# Mutations in a minibinder against a cellobiose-specific IIA component

The target is the cellobiose-specific IIA component of the phosphotransferase system (PTS) from Propionibacterium.

Target sequence: MPPSSTVWLMDDGRSGAPAGASSQPDNPTSELSTFSFRIIALAGEAHSLAVQSIRASQHSDFAEAGTLLERAEARLTDCHEVQTEALTAHARGEQLPVDILLIHAQDHLSMASTMIEDAQVFLDIYRRLATSPANPIPLEE

Starting binder sequence: LDPIFLGYFLGNVARAADPQDRPEVAALSAELLRVVAEGGDPKEIERLIKELHNAAIIRRAARKQ

Co-folded model of the target and the binder:
């Protein structure tokens, strides 16, 4: 059971009021960073959950593998919503320069999407291997 | 509208769409590219972006339920 208060981000004293983290004129770089960092964070979480699903499949914990994969897919959907919000804001005429951080964020989204697809394939493969009574082919690393 | 960012978006929605939705996603993508090339209304561009998101992302999520 993890500790009930694992909040190292709050240890820096930067947790804000409910007024939100909207961009302010006195912090000119926050607009560019917000979309990119949100995409990177969501894609990273989705990727991690997909990897955990593969590990659960390797241990024949198929219920856990399915749950982890569903959570990964939900995070990827959230990631796509952030991308759509960013492109929509860009289309409204917001001057959001396309920089290396945004491009890097797009790559993370793509990698997470691919890992999720692979995790579904591995779940299917390991489930079939676990239910095949005839001479299964030994898995070699 | 930055063509690189638009390109990433279009690639992402094309890859995300279920096979049965791919013809609609392709048609919407072509329409968005045409409107952008003609210097189109930002509101129409925004509408098409949202329709693409709905067709590729939302419908896929709904079908997995």
């Amino acid at each position: 059971m993890p500790p009930s208060s694992t909040v190292w981000l709050m240890d820096d004293g930067r947790s804000g009021a409910p007024a939100g983290a909207s961009s302010q004129p006195d912090n000119p770089t926050s607009e560019l960073s917000t979309f990119s960092f949100r995409i990177i964070a969501l894609a990273g979480e989705a990727h991690s959950l997909a990897v955990q699903s593969i590990r659960a499949s390797q241990h024949s914990d198929f219920a856990e593998a399915g749950t982890l994969l569903e959570r990964a897919e939900a995070r990827l959907t959230d990631c796509h919503e952030v991308q759509t919000e960013a492109l929509t804001a860009h289309a409204r005429g917001e001057q959001l320069p396309v920089d290396i951080l945004l491009i890097h964020a797009q790559d993370h989204l793509s990698m997470a999407s691919t890992m999720i697809e692979d995790a579904q394939v591995f779940l299917d493969i390991y489930r079939r291997l676990a239910t095949s009574p005839a001479n299964p082919i030994p898995l070699e690393e | 509208l930055d063509p690189i960012f638009l390109g990433y978006f279009l690639g992402n929605v094309a890859r995300a769409a279920d096979p049965q939705d791919r013809p609609e996603v392709a048609a919407l993508s072509a329409e968005l590219l045409r409107v952008v090339a003609e210097g189109g209304d930002p509101k129409e561009i925004e509408r098409l972006i949202k329709e693409l998101h709905n067709a590729a992302i939302i419908r896929r999520a709904a079908r997995k339920q």

All structures and binding effects described here are computed predictions, and none has been measured.

## Design 1: Tyr8Lys and Ala61Arg

Tyr8, in the binder's first helix, rests against target Ile103 and Gln106, while Ala61, in its third, has no lasting contact. Replacing them with lysine and arginine improves predicted binding over the starting sequence. This design becomes the reference, the best so far, on which further mutations are made.

Lys8 stays against Gln106 and forms a salt bridge with target Asp107. Arg61 grazes target Ala74 and Thr77, and binder Ile4 now meets Ile103. The charge pair is a plausible source of the gain, although the two mutations are not separated.

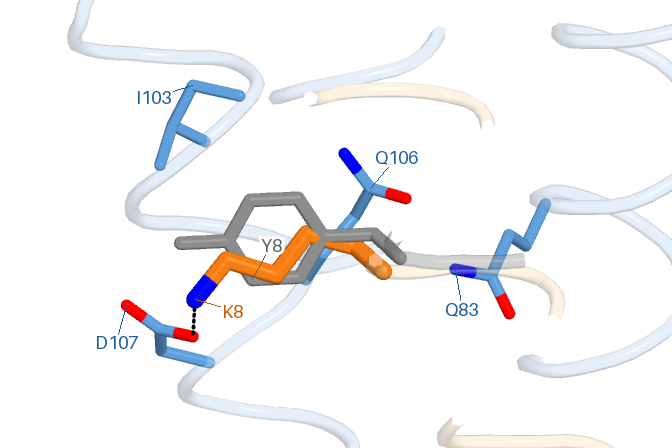
Tyr8Lys near target Gln83, Ile103, Gln106 and Asp107, with the old side chain in gray, the new one in orange and target residues in blue. Only one of the repeated predictions is pictured each time, with dashes for its possible hydrogen bonds; the text goes by what most predictions agree on, which may be fewer bonds.

## Design 2: Leu1Ala and Lys8Trp

The binder's terminal Leu1 lies against target His90 and Ala91, and Lys8 pairs with target Asp107. With alanine and tryptophan in their places, computed binding goes down sharply, and the reference stands.

Ala1 makes no stable contact. Trp8 spreads over target Val98, Leu102, Ile103 and Gln106, but the salt bridge disappears and binder Ile4 and Phe5 lose contacts. The large ring may be displacing its neighbors from surface they already cover.

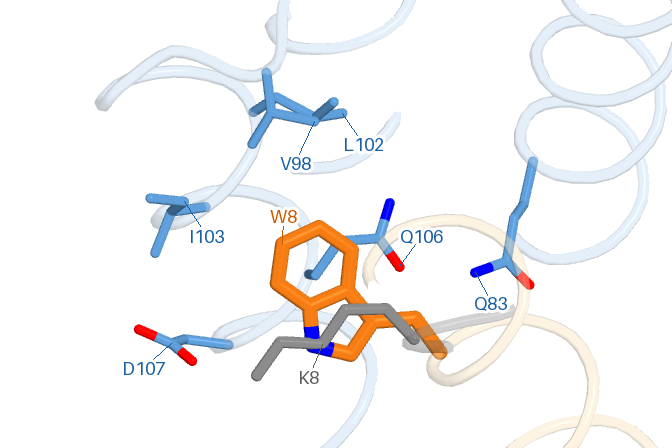
Lys8Trp with target Gln83, Val98, Leu102, Ile103, Gln106 and Asp107.

## Design 3: Asp2Asn

Binder Asp2 touches target His90 and Val98 and makes a backbone hydrogen bond to His90. Asparagine leaves predicted binding essentially unchanged and is not adopted. The same contacts persist, suggesting that this arrangement does not need the negative charge.

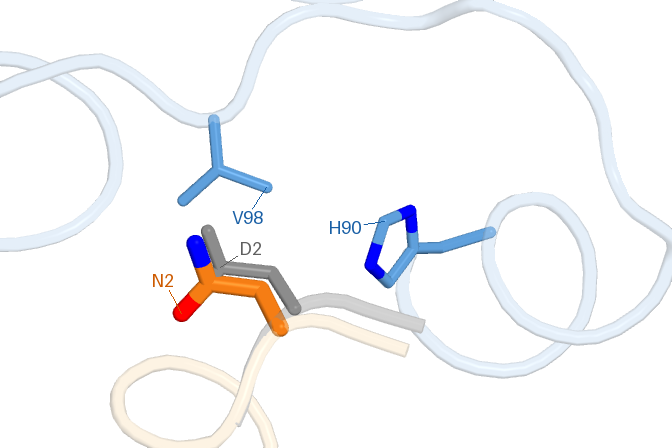
Asp2Asn beside target His90 and Val98.

## Design 4: Asn12Asp and Ile57Phe

In the first helix, Asn12 hydrogen-bonds to target Gln83 and touches Leu109. In the third, Ile57 sits against target Thr77 and His80. The double mutant scores below the reference and is set aside.

Asp12 bonds to Gln83 and Ser110 but leaves Leu109. Phe57 keeps only His80, and binder Phe9 loses target Thr84. Either the cost of partly burying a charge or the bulk of the ring could be responsible.

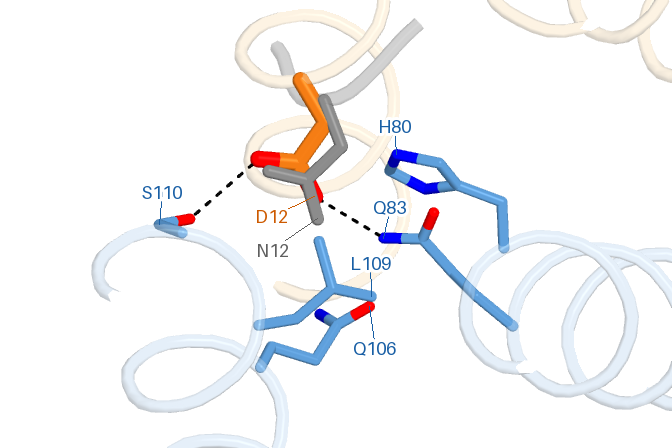
Asn12Asp among target His80, Gln83, Gln106, Leu109 and Ser110.

## Design 5: Lys50Glu and Ile57Phe

Binder Lys50, in the third helix, only brushes target Thr88, while Ile57 contacts Thr77 and His80. This combination is expected to hurt binding and is not kept.

Glu50 finds no partner, and Phe57 again touches only His80. Binder Phe9 and Asn12 lose target Thr84 and Leu109, respectively. The recurring loss at Phe9 hints that the ring at 57 disturbs the neighboring helix's fit.

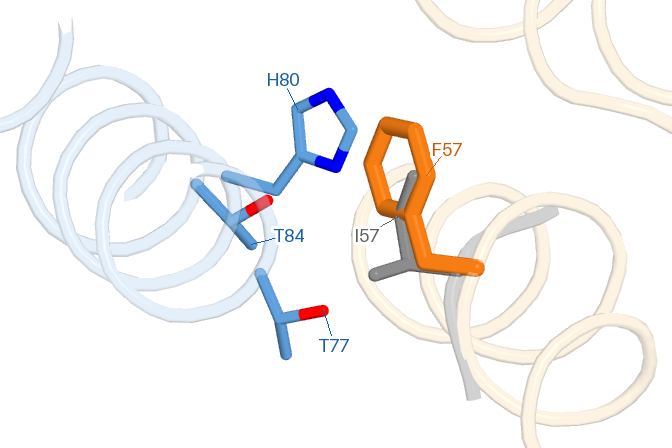
Ile57Phe near target Thr77, His80 and Thr84.

## Design 6: Lys50Leu and Arg61Pro

Both binder residues make only light contact, Lys50 with target Thr88 and Arg61 with Ala74 and Thr77. The calculation disfavors the leucine and proline pair, so the reference is retained.

Leu50 and binder Ile49 both settle against Thr88, while Pro61 is out of contact. Proline lacks the backbone NH that a helix uses for hydrogen bonding, and the resulting strain may outweigh the added packing.

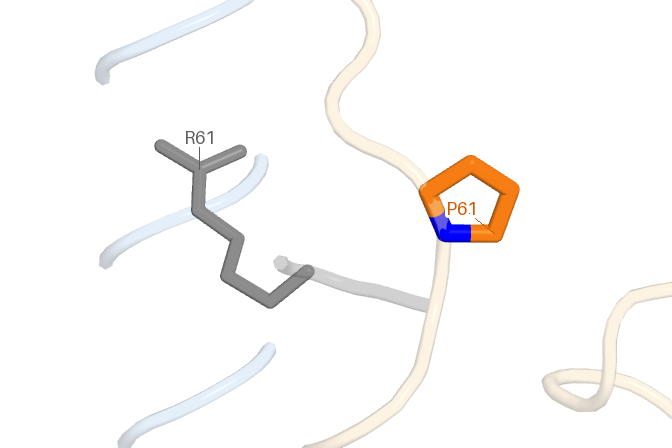
Arg61Pro, with the old binder laid onto the new pose and no target residue close enough to draw.

## Design 7: Pro42Val

Pro42, early in the binder's third helix, just reaches target Ala91. Valine scores about level with the reference and is not carried forward. It skims Ala91 and Arg92, probably too lightly to matter.

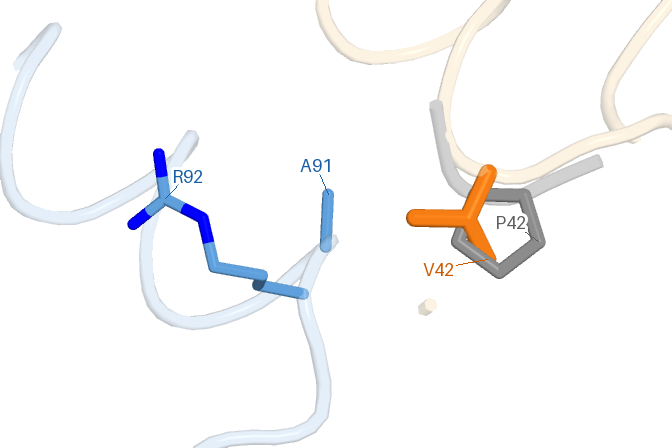
Pro42Val near target Ala91 and Arg92.

## Design 8: Arg15Asn and Glu46Asp

Arg15, in the first helix, hydrogen-bonds to target Thr114 and forms a salt bridge with Glu117. Glu46, in the third, lies against target Thr88 and pairs with Arg92. Shortening both side chains reduces predicted binding, and neither mutation is kept.

Asn15 only grazes Glu117, and Asp46 has little contact with Thr88 or Arg92. Both salt bridges are gone. Since aspartate retains its charge, position 46 appears to need reach as well.

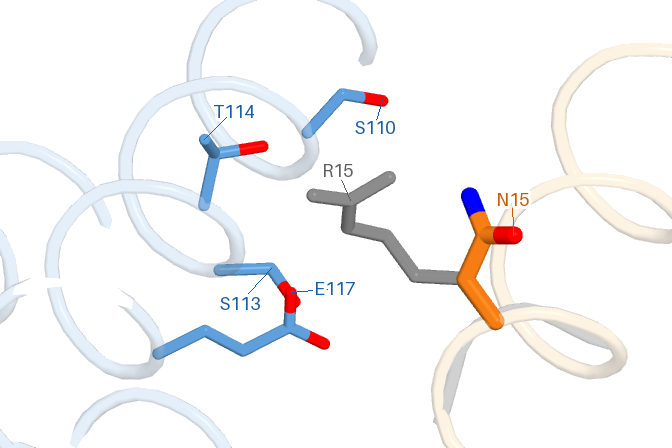
Arg15Asn with target Ser110, Ser113, Thr114 and Glu117.

## Design 9: Ala16Arg and Ile57Leu

Ala16, in the binder's first helix, lightly touches target His80, which Ile57 contacts along with Thr77. Computed binding goes down with arginine and leucine, leaving the reference in place.

Arg16 forms salt bridges with target Glu73 and Glu117, hydrogen-bonds to Ser113 and lies against His80. Leu57 keeps only His80, and binder Asn12 loses target Leu109. The contacts do not readily explain the decline, a reminder that added salt bridges need not improve a design.

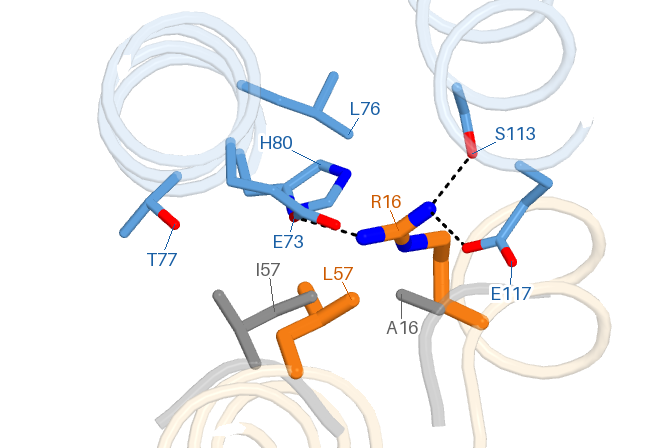
Ala16Arg and Ile57Leu with target Glu73, Leu76, Thr77, His80, Ser113 and Glu117.

## Design 10: Ile57Val

Binder Ile57, against target Thr77 and His80, is trimmed by one carbon. Predicted binding is about the same, and isoleucine stays.

Val57 keeps His80 and gives up Thr77. Losing that contact is therefore unlikely, by itself, to explain the declines in other designs mutated here. Valine shares isoleucine's compact, beta-branched shape, which may be what suits the site.

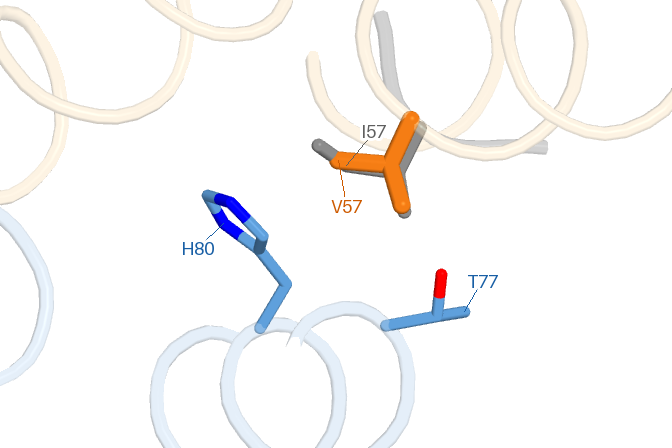
Ile57Val beside target Thr77 and His80.

## Design 11: Lys8Leu and Glu46Asn

Binder Lys8 and Glu46 form salt bridges with target Asp107 and Arg92, respectively. The design with both made neutral scores below the reference and is dropped.

Leu8 still touches target Gln106, and Asn46 hydrogen-bonds to the backbone of Thr88. Binder Asn12 gains a bond to Gln106, while Phe5 loses contact with it. The new hydrogen bonds apparently fail to make up for the missing charge pairs.

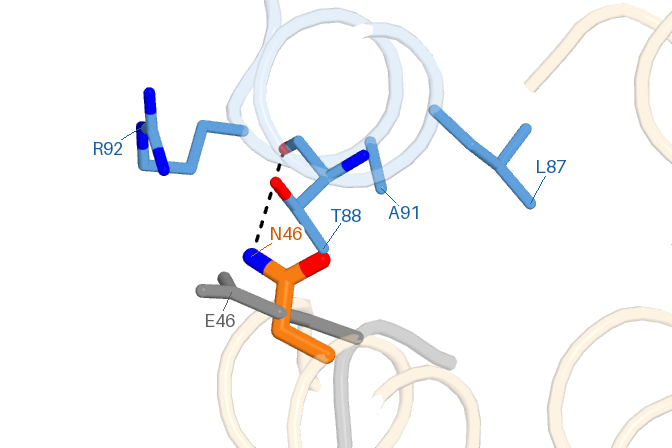
Glu46Asn near target Leu87, Thr88, Ala91 and Arg92.

## Design 12: Ile57Tyr and Arg60Gln

Binder Ile57 contacts target Thr77 and His80, whereas nearby Arg60 has no consistent partner. Together the mutations are expected to hurt, and the reference remains.

Tyr57 touches only His80, Gln60 stays out of contact, and binder Lys64 loses target Glu73. The ring may shift the end of the helix, though removing a positive charge could also contribute.

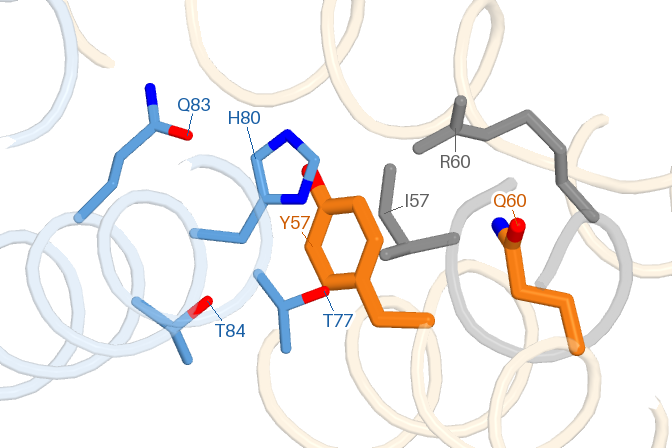
Ile57Tyr and Arg60Gln with target Thr77, His80, Gln83 and Thr84.

## Design 13: Lys8Tyr and Ile57Phe

Binder Lys8 engages target Gln106 and Asp107, and Ile57 meets Thr77 and His80. Aromatic residues at both positions are disfavored by the calculation and are not retained.

Tyr8 recovers Ile103 at the expense of the salt bridge, and binder Arg61 gains a hydrogen bond to Thr77. Phe57 keeps His80, but binder Phe9 once more loses target Thr84. Either mutation could account for the result.

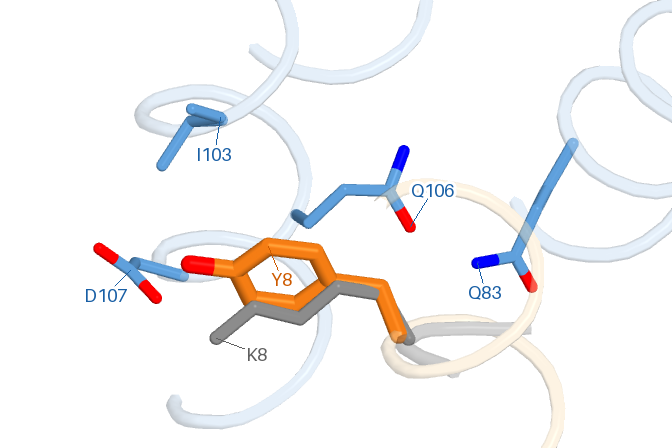
Lys8Tyr with target Gln83, Ile103, Gln106 and Asp107.

## Design 14: Val13Thr

Val13, in the binder's first helix, has no persistent contact with the target. Threonine exchanges one of its methyl groups for a hydroxyl. Computed binding goes up by a large margin, and this design becomes the reference.

Thr13 itself only brushes target His80. Elsewhere, binder Phe5 and Asn12 gain hydrogen bonds involving backbone atoms with target Gln106, and Lys8 reaches Ile103. The benefit belongs to this mutation alone but seems indirect, perhaps a better seating of the whole helix.

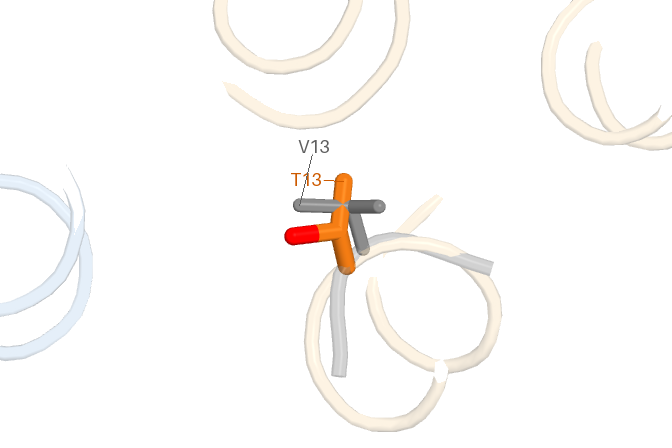
Val13Thr, with no target residue close enough to draw.

## Design 15: Leu1Asp and Thr13Glu

Binder Leu1 lies against target His90 and Ala91, and Thr13 grazes His80. With acidic residues at both, the design scores far below the reference and is discarded.

Glu13 hydrogen-bonds to target His80 and Gln83, but Asp1 has no stable contact. Binder Asp2 loses its backbone bond to His90, and Arg15 leaves target Thr114. Glutamate may be too long or too charged for this site. Both large declines so far also involve replacing Leu1, which suggests an anchoring role without proving it.

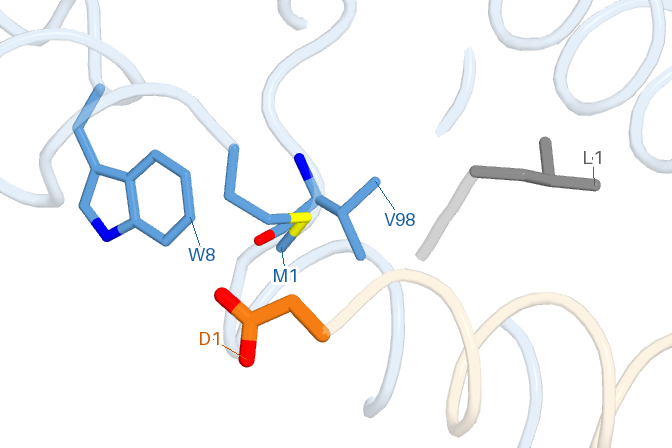
Leu1Asp, with the old binder laid onto the new pose and target Met1, Trp8 and Val98 drawn.

## Design 16: Pro3Glu and Ile45Met

Pro3, near the start of the binder's first helix, makes no lasting contact, and Ile45, in the third, just touches target Ala91. The pair is expected to help binding, and both mutations pass into the new reference.

Met45 rests more fully on Ala91, while Glu3 has no partner. Binder Leu1 moves from target His90 and Ala91 to Val98 and Asp99, and Asp2 exchanges its backbone bond to His90 for a side-chain one. Methionine's reach, a more flexible terminus, or both may explain the gain.

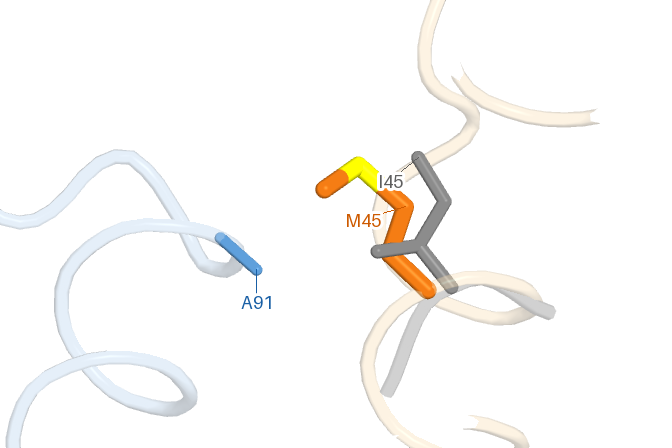
Ile45Met beside target Ala91.

## Design 17: Lys8Tyr and Asn12Ile

Binder Lys8 touches target Ile103 and Gln106 and pairs with Asp107. Asn12 hydrogen-bonds to target Gln83 and the Gln106 backbone, and contacts Leu109. Predicted binding is reduced by the two mutations, so the reference holds.

Tyr8 keeps the packing but offers Asp107 only a neutral hydrogen bond. Ile12 lies against Gln106 and Leu109 with no side-chain hydrogen bonds, and the binder's terminus returns to its earlier position. The lost polar interactions probably matter more than the packing that remains.

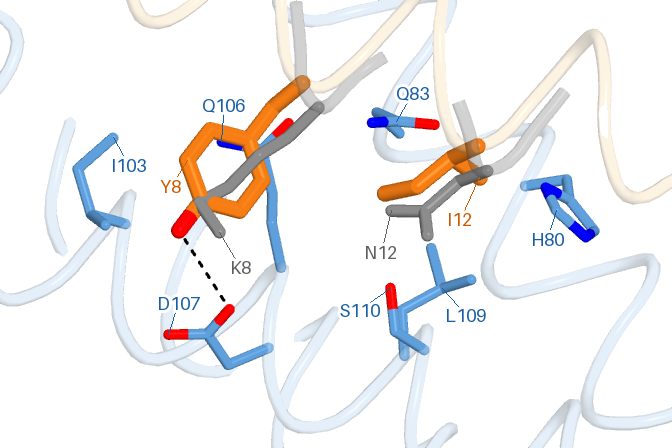
Lys8Tyr and Asn12Ile with target His80, Gln83, Ile103, Gln106, Asp107, Leu109 and Ser110.

## What the target asks of a binder

Design 16 is the best overall, carrying Pro3Glu, Tyr8Lys, Val13Thr, Ile45Met and Ala61Arg. Its predicted binding is far better than the starting binder's, and its interface is modelled with confidence.

Final binder sequence: LDEIFLGKFLGNTARAADPQDRPEVAALSAELLRVVAEGGDPKEMERLIKELHNAAIIRRRARKQ

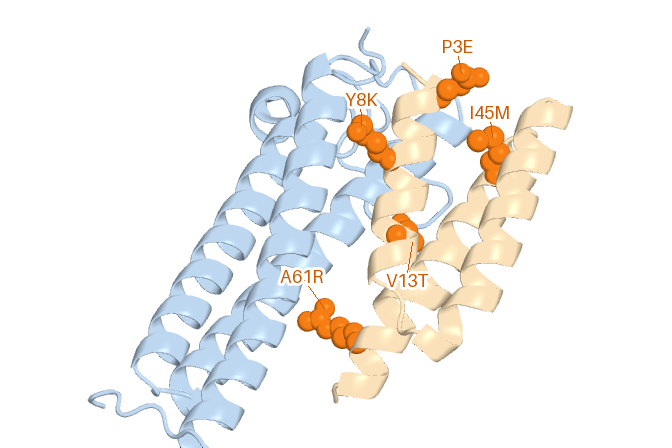
The final complex, with the target in pale blue, the binder in pale orange and side chains that differ from the start as orange spheres.

The modelled interface rests on the binder's first and third helices. Phe5, Phe9 and Ile49 gather around target Leu87, and His53 lies against target His80 and Glu81 and hydrogen-bonds to Thr84, although these binder positions were never varied. Binder Leu1, Ile4 and Met45 extend the nonpolar contact to target Val98, Ile103 and Ala91, respectively.

Around this core, the predictions favor long charged side chains opposite their partners: binder Lys8 for target Asp107, Arg15 for Glu117 and Glu46 for Arg92. They also favor a neutral amide at binder position 12, a small polar threonine at 13, and isoleucine or valine at 57. Positions 2 and 42 tolerate the substitutions tried.

The calculations disfavor designs that replace Leu1 with a small or acidic residue, put aromatic rings at 8 or 57, shorten or neutralize the charge pairs, add charge at 12, 13 or 16, or place proline at 61. These cautions come from paired mutations, so individual blame is uncertain. Overall, the predictions favor modest changes that preserve the seating of both helices over large side chains that merely add contacts.